Student: The target is a conserved protein of unknown function (DUF2442 domain) from the endosymbiont GvMRE of Glomus versiforme, and the binder is a nanobody.

Target: MTRLQEVLQSFRQNERIDVLKKIEEITSGAGKISIVNLVVGEEKITAQLNDGRELSIPIDWFAKWGIENATTDKLKKYEIWEGEEIYFPDLDEVLGIEKFTDGFDAPCE

Starting design: EVQLQASGGGFVQPGGSLRLSCAASGYTLSDYPVGWFRQAPGKEREFVSAIGSGSGSRTYYADSVKGRFTISRDNSKNTVYLQMNSLRAEDTATYYCAPAYGNYGGSSEVNYGYWGQGTQVTVSS

Here is the predicted structure of the unmutated complex.
Amino acid sequence: MTRLQEVLQSFRQNERIDVLKKIEEITSGAGKISIVNLVVGEEKITAQLNDGRELSIPIDWFAKWGIENATTDKLKKYEIWEGEEIYFPDLDEVLGIEKFTDGFDAPCE
Amino acid sequence: EVQLQASGGGFVQPGGSLRLSCAASGYTLSDYPVGWFRQAPGKEREFVSAIGSGSGSRTYYADSVKGRFTISRDNSKNTVYLQMNSLRAEDTATYYCAPAYGNYGGSSEVNYGYWGQGTQVTVSS
Repeated sequence: MTRLQEVLQSFRQNERIDVLKKIEEITSGAGKISIVNLVVGEEKITAQLNDGRELSIPIDWFAKWGIENATTDKLKKYEIWEGEEIYFPDLDEVLGIEKFTDGFDAPCE
Repeated sequence: EVQLQASGGGFVQPGGSLRLSCAASGYTLSDYPVGWFRQAPGKEREFVSAIGSGSGSRTYYADSVKGRFTISRDNSKNTVYLQMNSLRAEDTATYYCAPAYGNYGGSSEVNYGYWGQGTQVTVSS
């Protein structure tokens, strides 16, 4: 890894913290419940919401939804879009906020 | 420097097409969502389109360009493209691309950073 790549990785981590704080501020003011962060554990993933709640779902729900090979390594690579959806590029799958707030059978919105 | 370089702008008549490129050097662009924004003189920068990291199967469009613009990526060339078809006078602007901060994408410019130089698109009236 080059010095430039090391600086870029460090910068990405610092900017992520700043962006999450900004999104939390914006979404709290908008009155819409939004995902501000995701924590991937060994058996569960946890959405941190802009209203202060932390909601967890089991990772084995992915297999029950027919999504194979949802390993923690793949789940740790994710993108949050508009505070409403989480995209997992290594799975090419999307998980909506409603699965955290409304449960396993929540319809996509 | 952590910036994307936008290129491919030019003059085009209404109804015409242009393809913009957003290329990175010195880092792996496929690790980041990438957004396209545009700014006309005297106006705020507005969202145009965004593409997710990885293969780029997740795409997002502003309503004003949906159906006319297509975002894509070629990770072997470390480049993101914006194909603009059926261009209108209102599409005249400087177009910018930028990676998203961390892994948080969206239509707000606050989600993106490292704005490079833009490329001018002018649709003659």

How does the design sit?

Tutor: All structures and binding effects here are computed estimates that experiments would have to confirm. Numbering is sequential along each chain, with no antibody scheme.

The binder's P33, A50 and Y60 lie against target W81. In CDR2, S53 hydrogen-bonds to target E79, S57 to Y87 and D92, and R58 forms a salt bridge with E85. In CDR3, N103 and G105 make backbone hydrogen bonds with target I80, and S107 bonds to E82. The binder's V2, Y27, Y32, Y101 and Y114 reach the target's N-terminal region. Each trial is compared with the reference, the best design so far.

Student: The first trial changes Y to F at position 104 and G to K at position 105, in CDR3. Y104 contacts target L20, I23, V36 and I80 and hydrogen-bonds to G83's backbone; G105 bonds to I80 and E82. Is affinity predicted to rise or fall?

Tutor: It is predicted to fall, and no reliable pose emerges. A lysine may crowd the backbone pairing, but its effect cannot be separated from losing the tyrosine's hydroxyl.

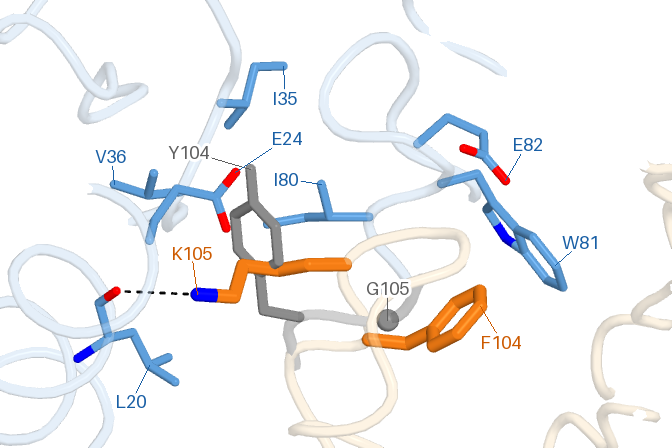
Y to F at position 104 and G to K at position 105 near target V36, I80 and E82, with old side chains gray, new ones orange and target residues blue. Here and below, any dashes link polar atoms that lie close in one sampled model; the description keeps to bonds found in a majority of the models.

Student: Next come Y to N at position 104 and V to L at position 110, where the CDR3 valine grazes target V19 and I26. Is this a stronger or weaker predicted binder?

Tutor: Neither; it is modelled as about equivalent. N104 only brushes target I80, while L110 meets K22. The pose shifts, and the binder's Y27, Y32 and Y101 lose contacts with target L8, R12 and V19. Those contacts may matter little.

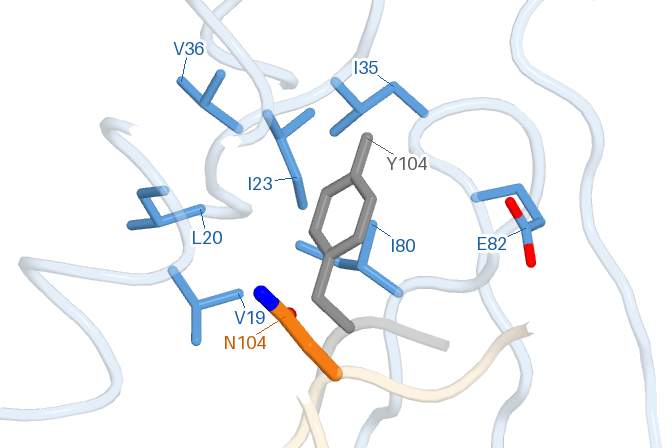
Y to N at position 104, with target L20, I23, V36 and I80.

Student: Take G to T at position 54, in CDR2, and Y to R at position 114, in CDR3. G54 skims target P89, and Y114 rests on F11. Is the pair expected to help?

Tutor: No, it is predicted to be inconsequential. T54 lightly touches target K77 and P89, and R114 still rests on F11, perhaps because arginine's long chain can stand in for the ring.

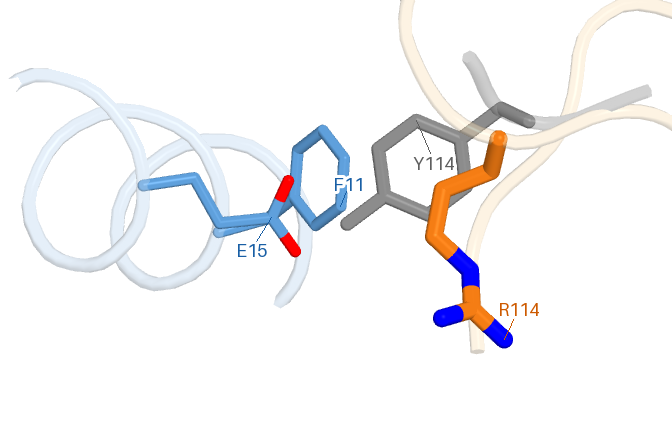
Y to R at position 114, with target F11 and E15.

Student: What about G to M at position 26, in CDR1, and V to A at position 110? G26 grazes target L4 and Q5, and V110 grazes V19 and I26. Is modelled binding tighter or looser?

Tutor: Tighter in the prediction, so this becomes the reference. Neither new residue holds a steady target contact. Binder R58 gains target W81 and loses V94, while P33 loses W81 and Y101 loses E15. These contacts do not explain the gain, and neither substitution can take sole credit.

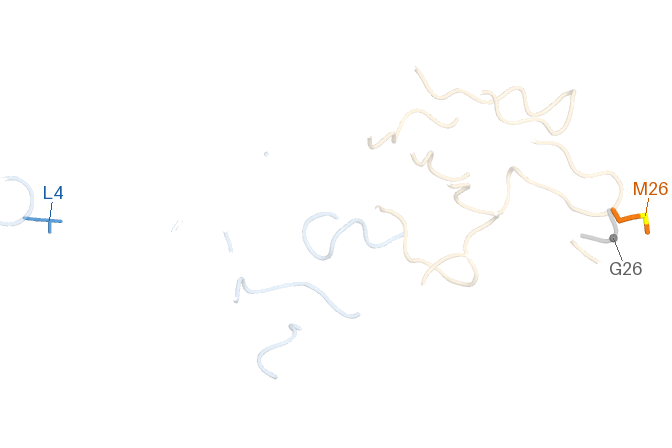
G to M at position 26, with target L4.

Student: Now G to K at position 52, in CDR2, and N to R at position 103. G52 lightly touches target E79, W81 and Y87; N103 lies against Y78 and pairs with I80's backbone. Where does the variant rank?

Tutor: Far below the reference in predicted binding, with no dependable pose. Positive charges might seem suited to this acidic surface, but either long chain could lack room.

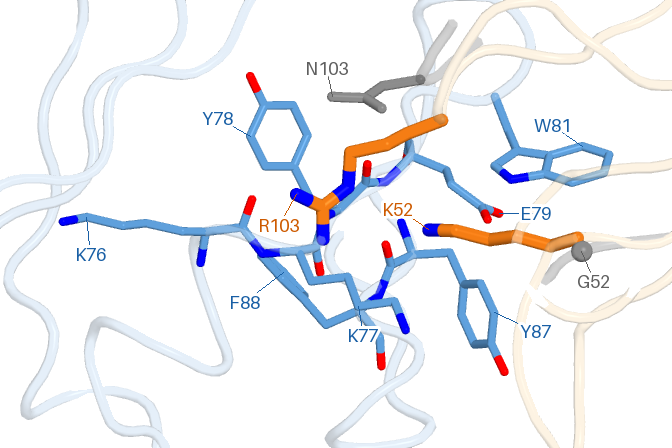
G to K at position 52 and N to R at position 103, laid onto the reference pose, with target Y78, E79, W81 and Y87.

Student: Consider N to Y at position 103, the residue against target Y78 and I80, with G to D at position 106, a CDR3 glycine grazing W81 and E82. Which is predicted to bind more strongly, variant or reference?

Tutor: The reference, by a wide margin; the variant has no trustworthy pose. The ring may be too bulky, or the aspartate may crowd the loop and repel target E82.

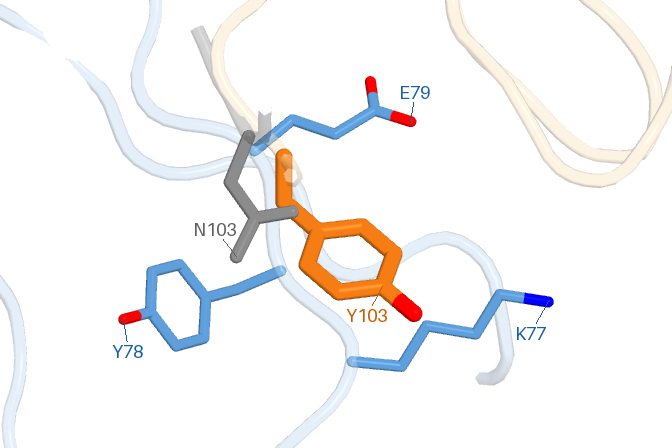
N to Y at position 103, with target K77, Y78 and E79.

Student: In CDR2, take S to P at position 53 and S to I at position 55. S53 bonds to target E79 through backbone and side chain; S55 skims Y87 and D92. Is affinity gained or lost?

Tutor: The prediction is a loss. P53 merely rests against target E79, and I55 has no steady contact. The pose shifts: binder F47 gains W81 and Y101 gains V19 and K22, but S57 loses both hydrogen bonds and R58 loses W81. Proline has neither a backbone NH nor a hydroxyl to offer E79, which plausibly contributes.

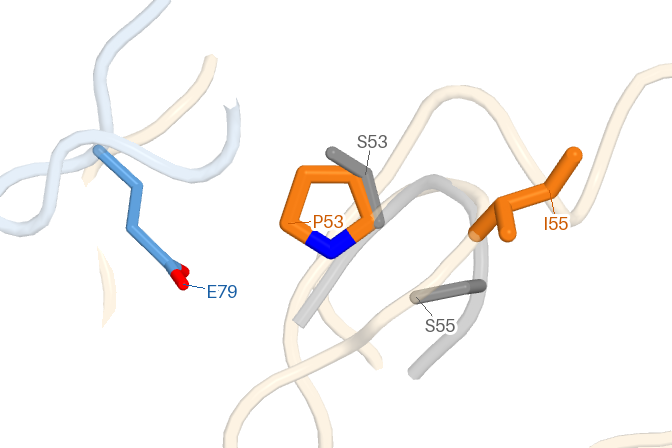
S to P at position 53 and S to I at position 55, with target E79 and the old binder laid onto the new pose.

Student: Then R to W at position 58 and G to L at position 106. R58 lies on target W81 and Y87 and pairs with E85; G106 grazes W81 and E82. A stronger or weaker binder?

Tutor: A far weaker one by prediction, without a reliable pose. Tryptophan gives up the salt bridge, and leucine adds bulk where there may be no space. This pair cannot tell us which matters.

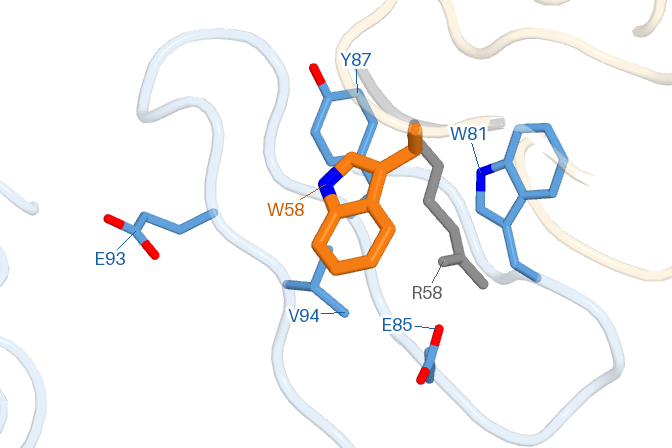
R to W at position 58, laid onto the reference pose, with target W81, E85, Y87 and V94.

Student: How about G to N at position 106, beside target W81 and E82, and S to A at position 107, which hydrogen-bonds to E82 through backbone and side chain? Is that beneficial?

Tutor: No, it is predicted to be highly detrimental, and no convincing pose forms. Alanine removes a hydroxyl that suits a carboxylate, and asparagine may distort the loop.

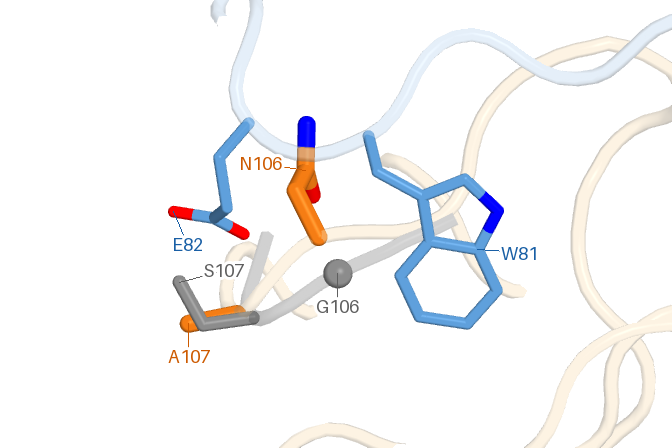
G to N at position 106 and S to A at position 107, laid onto the reference pose, with target W81 and E82.

Student: Here is a single substitution, P to G at position 33, in CDR1. The proline sits against target E79. Tighter or looser?

Tutor: Far looser in the prediction, with no dependable pose. Proline probably supplies both a contact surface and a rigid backbone, and glycine offers neither.

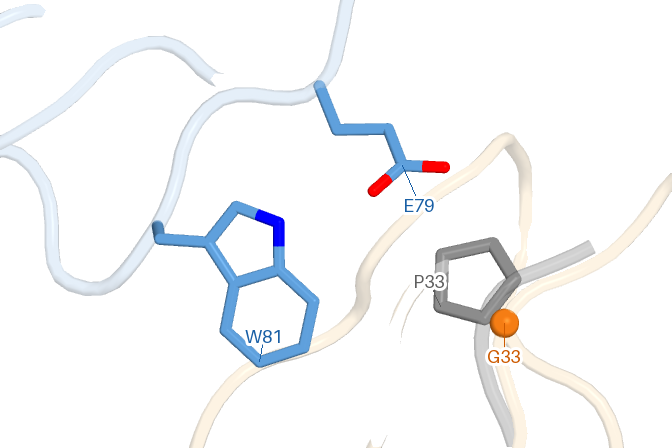
P to G at position 33, laid onto the reference pose, with target E79 and W81.

Student: And Y to N at position 104 alone? In this reference, the tyrosine contacts target V36 and I80 and hydrogen-bonds to V36's backbone. How does it rank?

Tutor: Level with the reference in predicted binding. The pose shifts and N104 only brushes target I80. Despite its contacts, the ring appears dispensable.

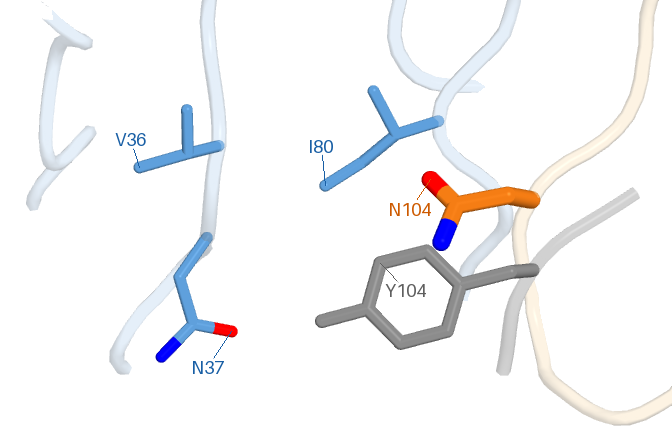
Y to N at position 104, with target V36, N37 and I80.

Student: Now G to L at position 106 alone, where the glycine just reaches target W81 and E82. Which design binds more strongly?

Tutor: The reference is predicted to be far stronger, and the variant lacks a credible pose. Glycine may permit a tight fit or backbone turn that leucine cannot. This substitution could also account for the earlier result with tryptophan at position 58.

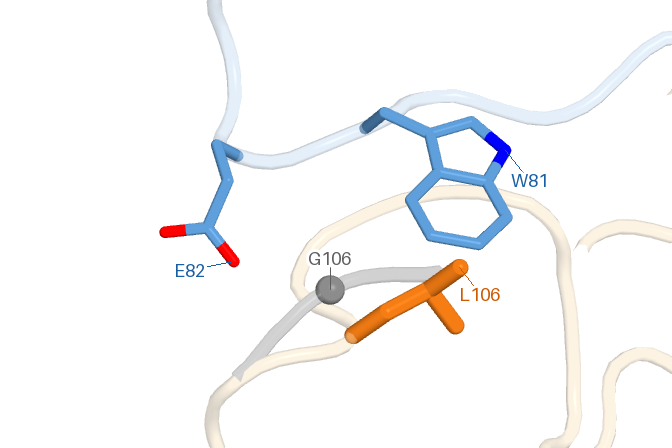
G to L at position 106, laid onto the reference pose, with target W81 and E82.

Student: Next are A to L at position 50, in CDR2, and Y to R at position 104. A50 lies against target W81, and Y104 against V36 and I80. Does affinity rise or fall?

Tutor: Predicted affinity falls sharply, and no reliable pose remains. Leucine may take space that target W81 needs, or arginine may suit the hydrophobic patch poorly.

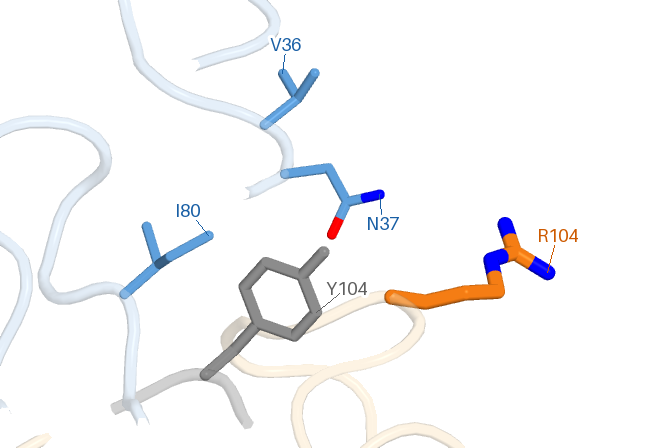
Y to R at position 104, laid onto the reference pose, with target V36, N37 and I80.

Student: Take G to Y at position 56, a CDR2 glycine skimming target Y87, and G to S at position 106, beside W81 and E82. Stronger or weaker?

Tutor: Far weaker as modelled, with no trustworthy pose. Every variant replacing G106 fares this way, suggesting even serine is too much, though the new tyrosine could also be responsible.

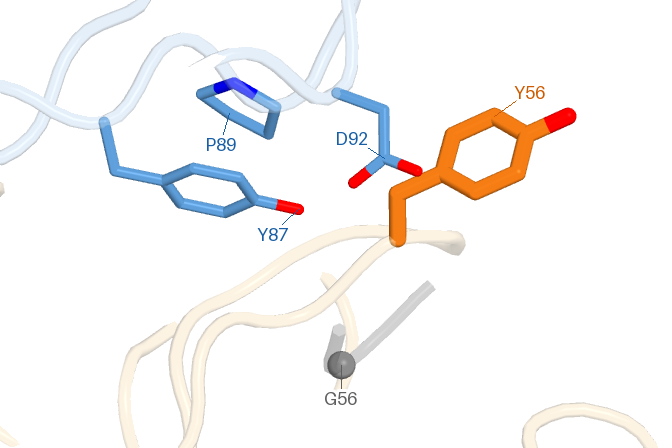
G to Y at position 56, laid onto the reference pose, with target Y87, P89 and D92.

Student: What of S to H at position 55 and Y to K at position 101? S55 grazes target Y87 and D92, and Y101, in CDR3, now has no steady contact. Is the pair beneficial?

Tutor: Yes, it is predicted to help, and it becomes the reference. H55 brushes target Y87, and K101 has no steady contact. Binder S53 gains a backbone hydrogen bond to Y87 as S57 loses its bond there, and N103 gains one to Y78's backbone. The loops may settle better, or lysine may complement the acidic target from a distance; neither substitution is isolated.

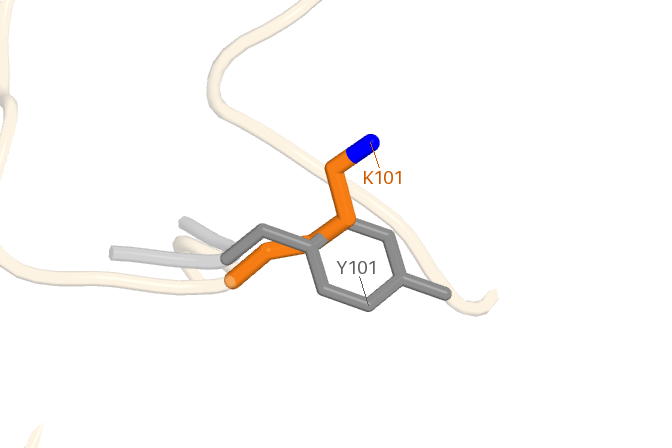
Y to K at position 101, with no target residue close enough to be drawn.

Student: Now R to Y at position 58 alone. The arginine lies on target W81 and Y87 and forms the salt bridge with E85. Tighter or looser?

Tutor: Predicted binding is tighter, making this the reference. Y58 contacts target W81, E85, Y87 and V94 and hydrogen-bonds to E85. Binder P33 regains W81, while S53 loses its bond to Y87. The ring probably fits this largely aromatic patch better, while its hydroxyl still gives E85 a partner.

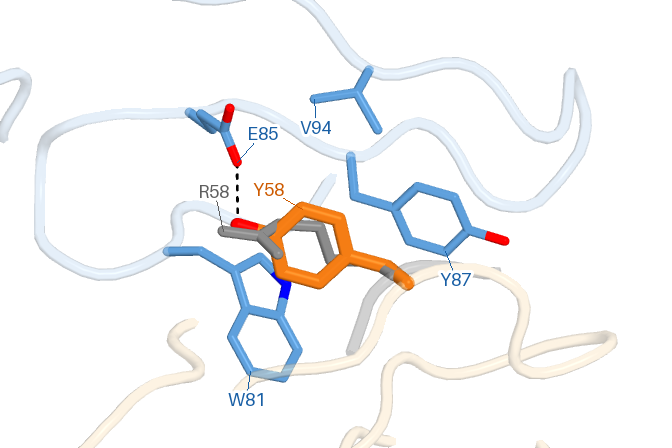
R to Y at position 58, with target W81, E85, Y87 and V94 and the old binder laid onto the new pose.

Student: Consider Y to N at position 104 and Y to L at position 114. Y104 now contacts target K21, V36 and I80 and hydrogen-bonds to D18 and V36's backbone; Y114 has no steady contact. Where does this rank?

Tutor: Level with the reference in the prediction, so the reference stays. N104 only grazes target I80, and L114 holds no steady contact. Again, neither ring seems essential.

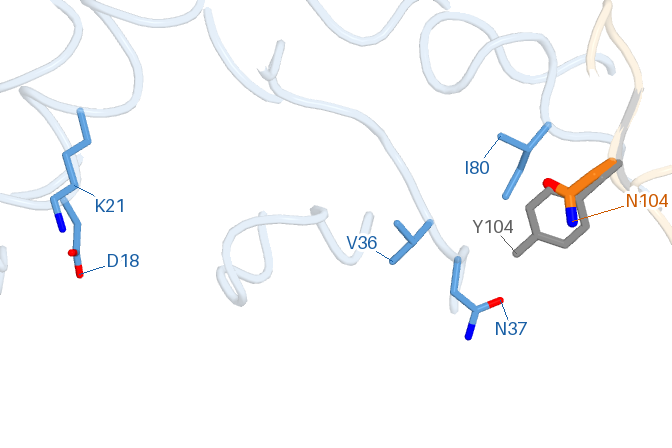
Y to N at position 104, with target D18, K21, V36 and I80.

Student: Which design is best overall?

Tutor: The one carrying G to M at position 26, S to H at position 55, R to Y at position 58, Y to K at position 101 and V to A at position 110. It is predicted to bind far better than the start, with a confidently modelled interface.

Final design: EVQLQASGGGFVQPGGSLRLSCAASMYTLSDYPVGWFRQAPGKEREFVSAIGSGHGSYTYYADSVKGRFTISRDNSKNTVYLQMNSLRAEDTATYYCAPAKGNYGGSSEANYGYWGQGTQVTVSS

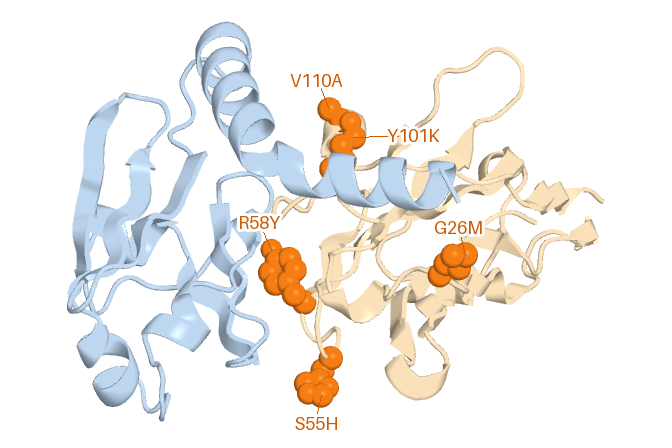
The final complex, with the target pale blue, the binder pale orange and side chains that differ from the start as orange spheres.

Student: So what does this target want from a binder?

Tutor: The predictions favor a close fit along target Y78 to E82, extending to E85, Y87 and V94. Binder P33, A50, Y58 and Y60 surround target W81. Proline at 33 and tyrosine at 58, a ring with a hydrogen-bonding tip, have support from single substitutions, as does glycine at 106.

They also favor keeping serines at 53 and 107 as donors to target E79 and E82, and N103 and G105 paired with I80's backbone, though that evidence comes from paired substitutions. Position 104 accepts tyrosine or asparagine, and 114 is tolerant.

They argue against replacing G106, removing P33's ring or losing the hydrogen bonds to target E79 and E82. Less certainly, they disfavor added bulk at binder positions 50, 52, 56, 103 and 105.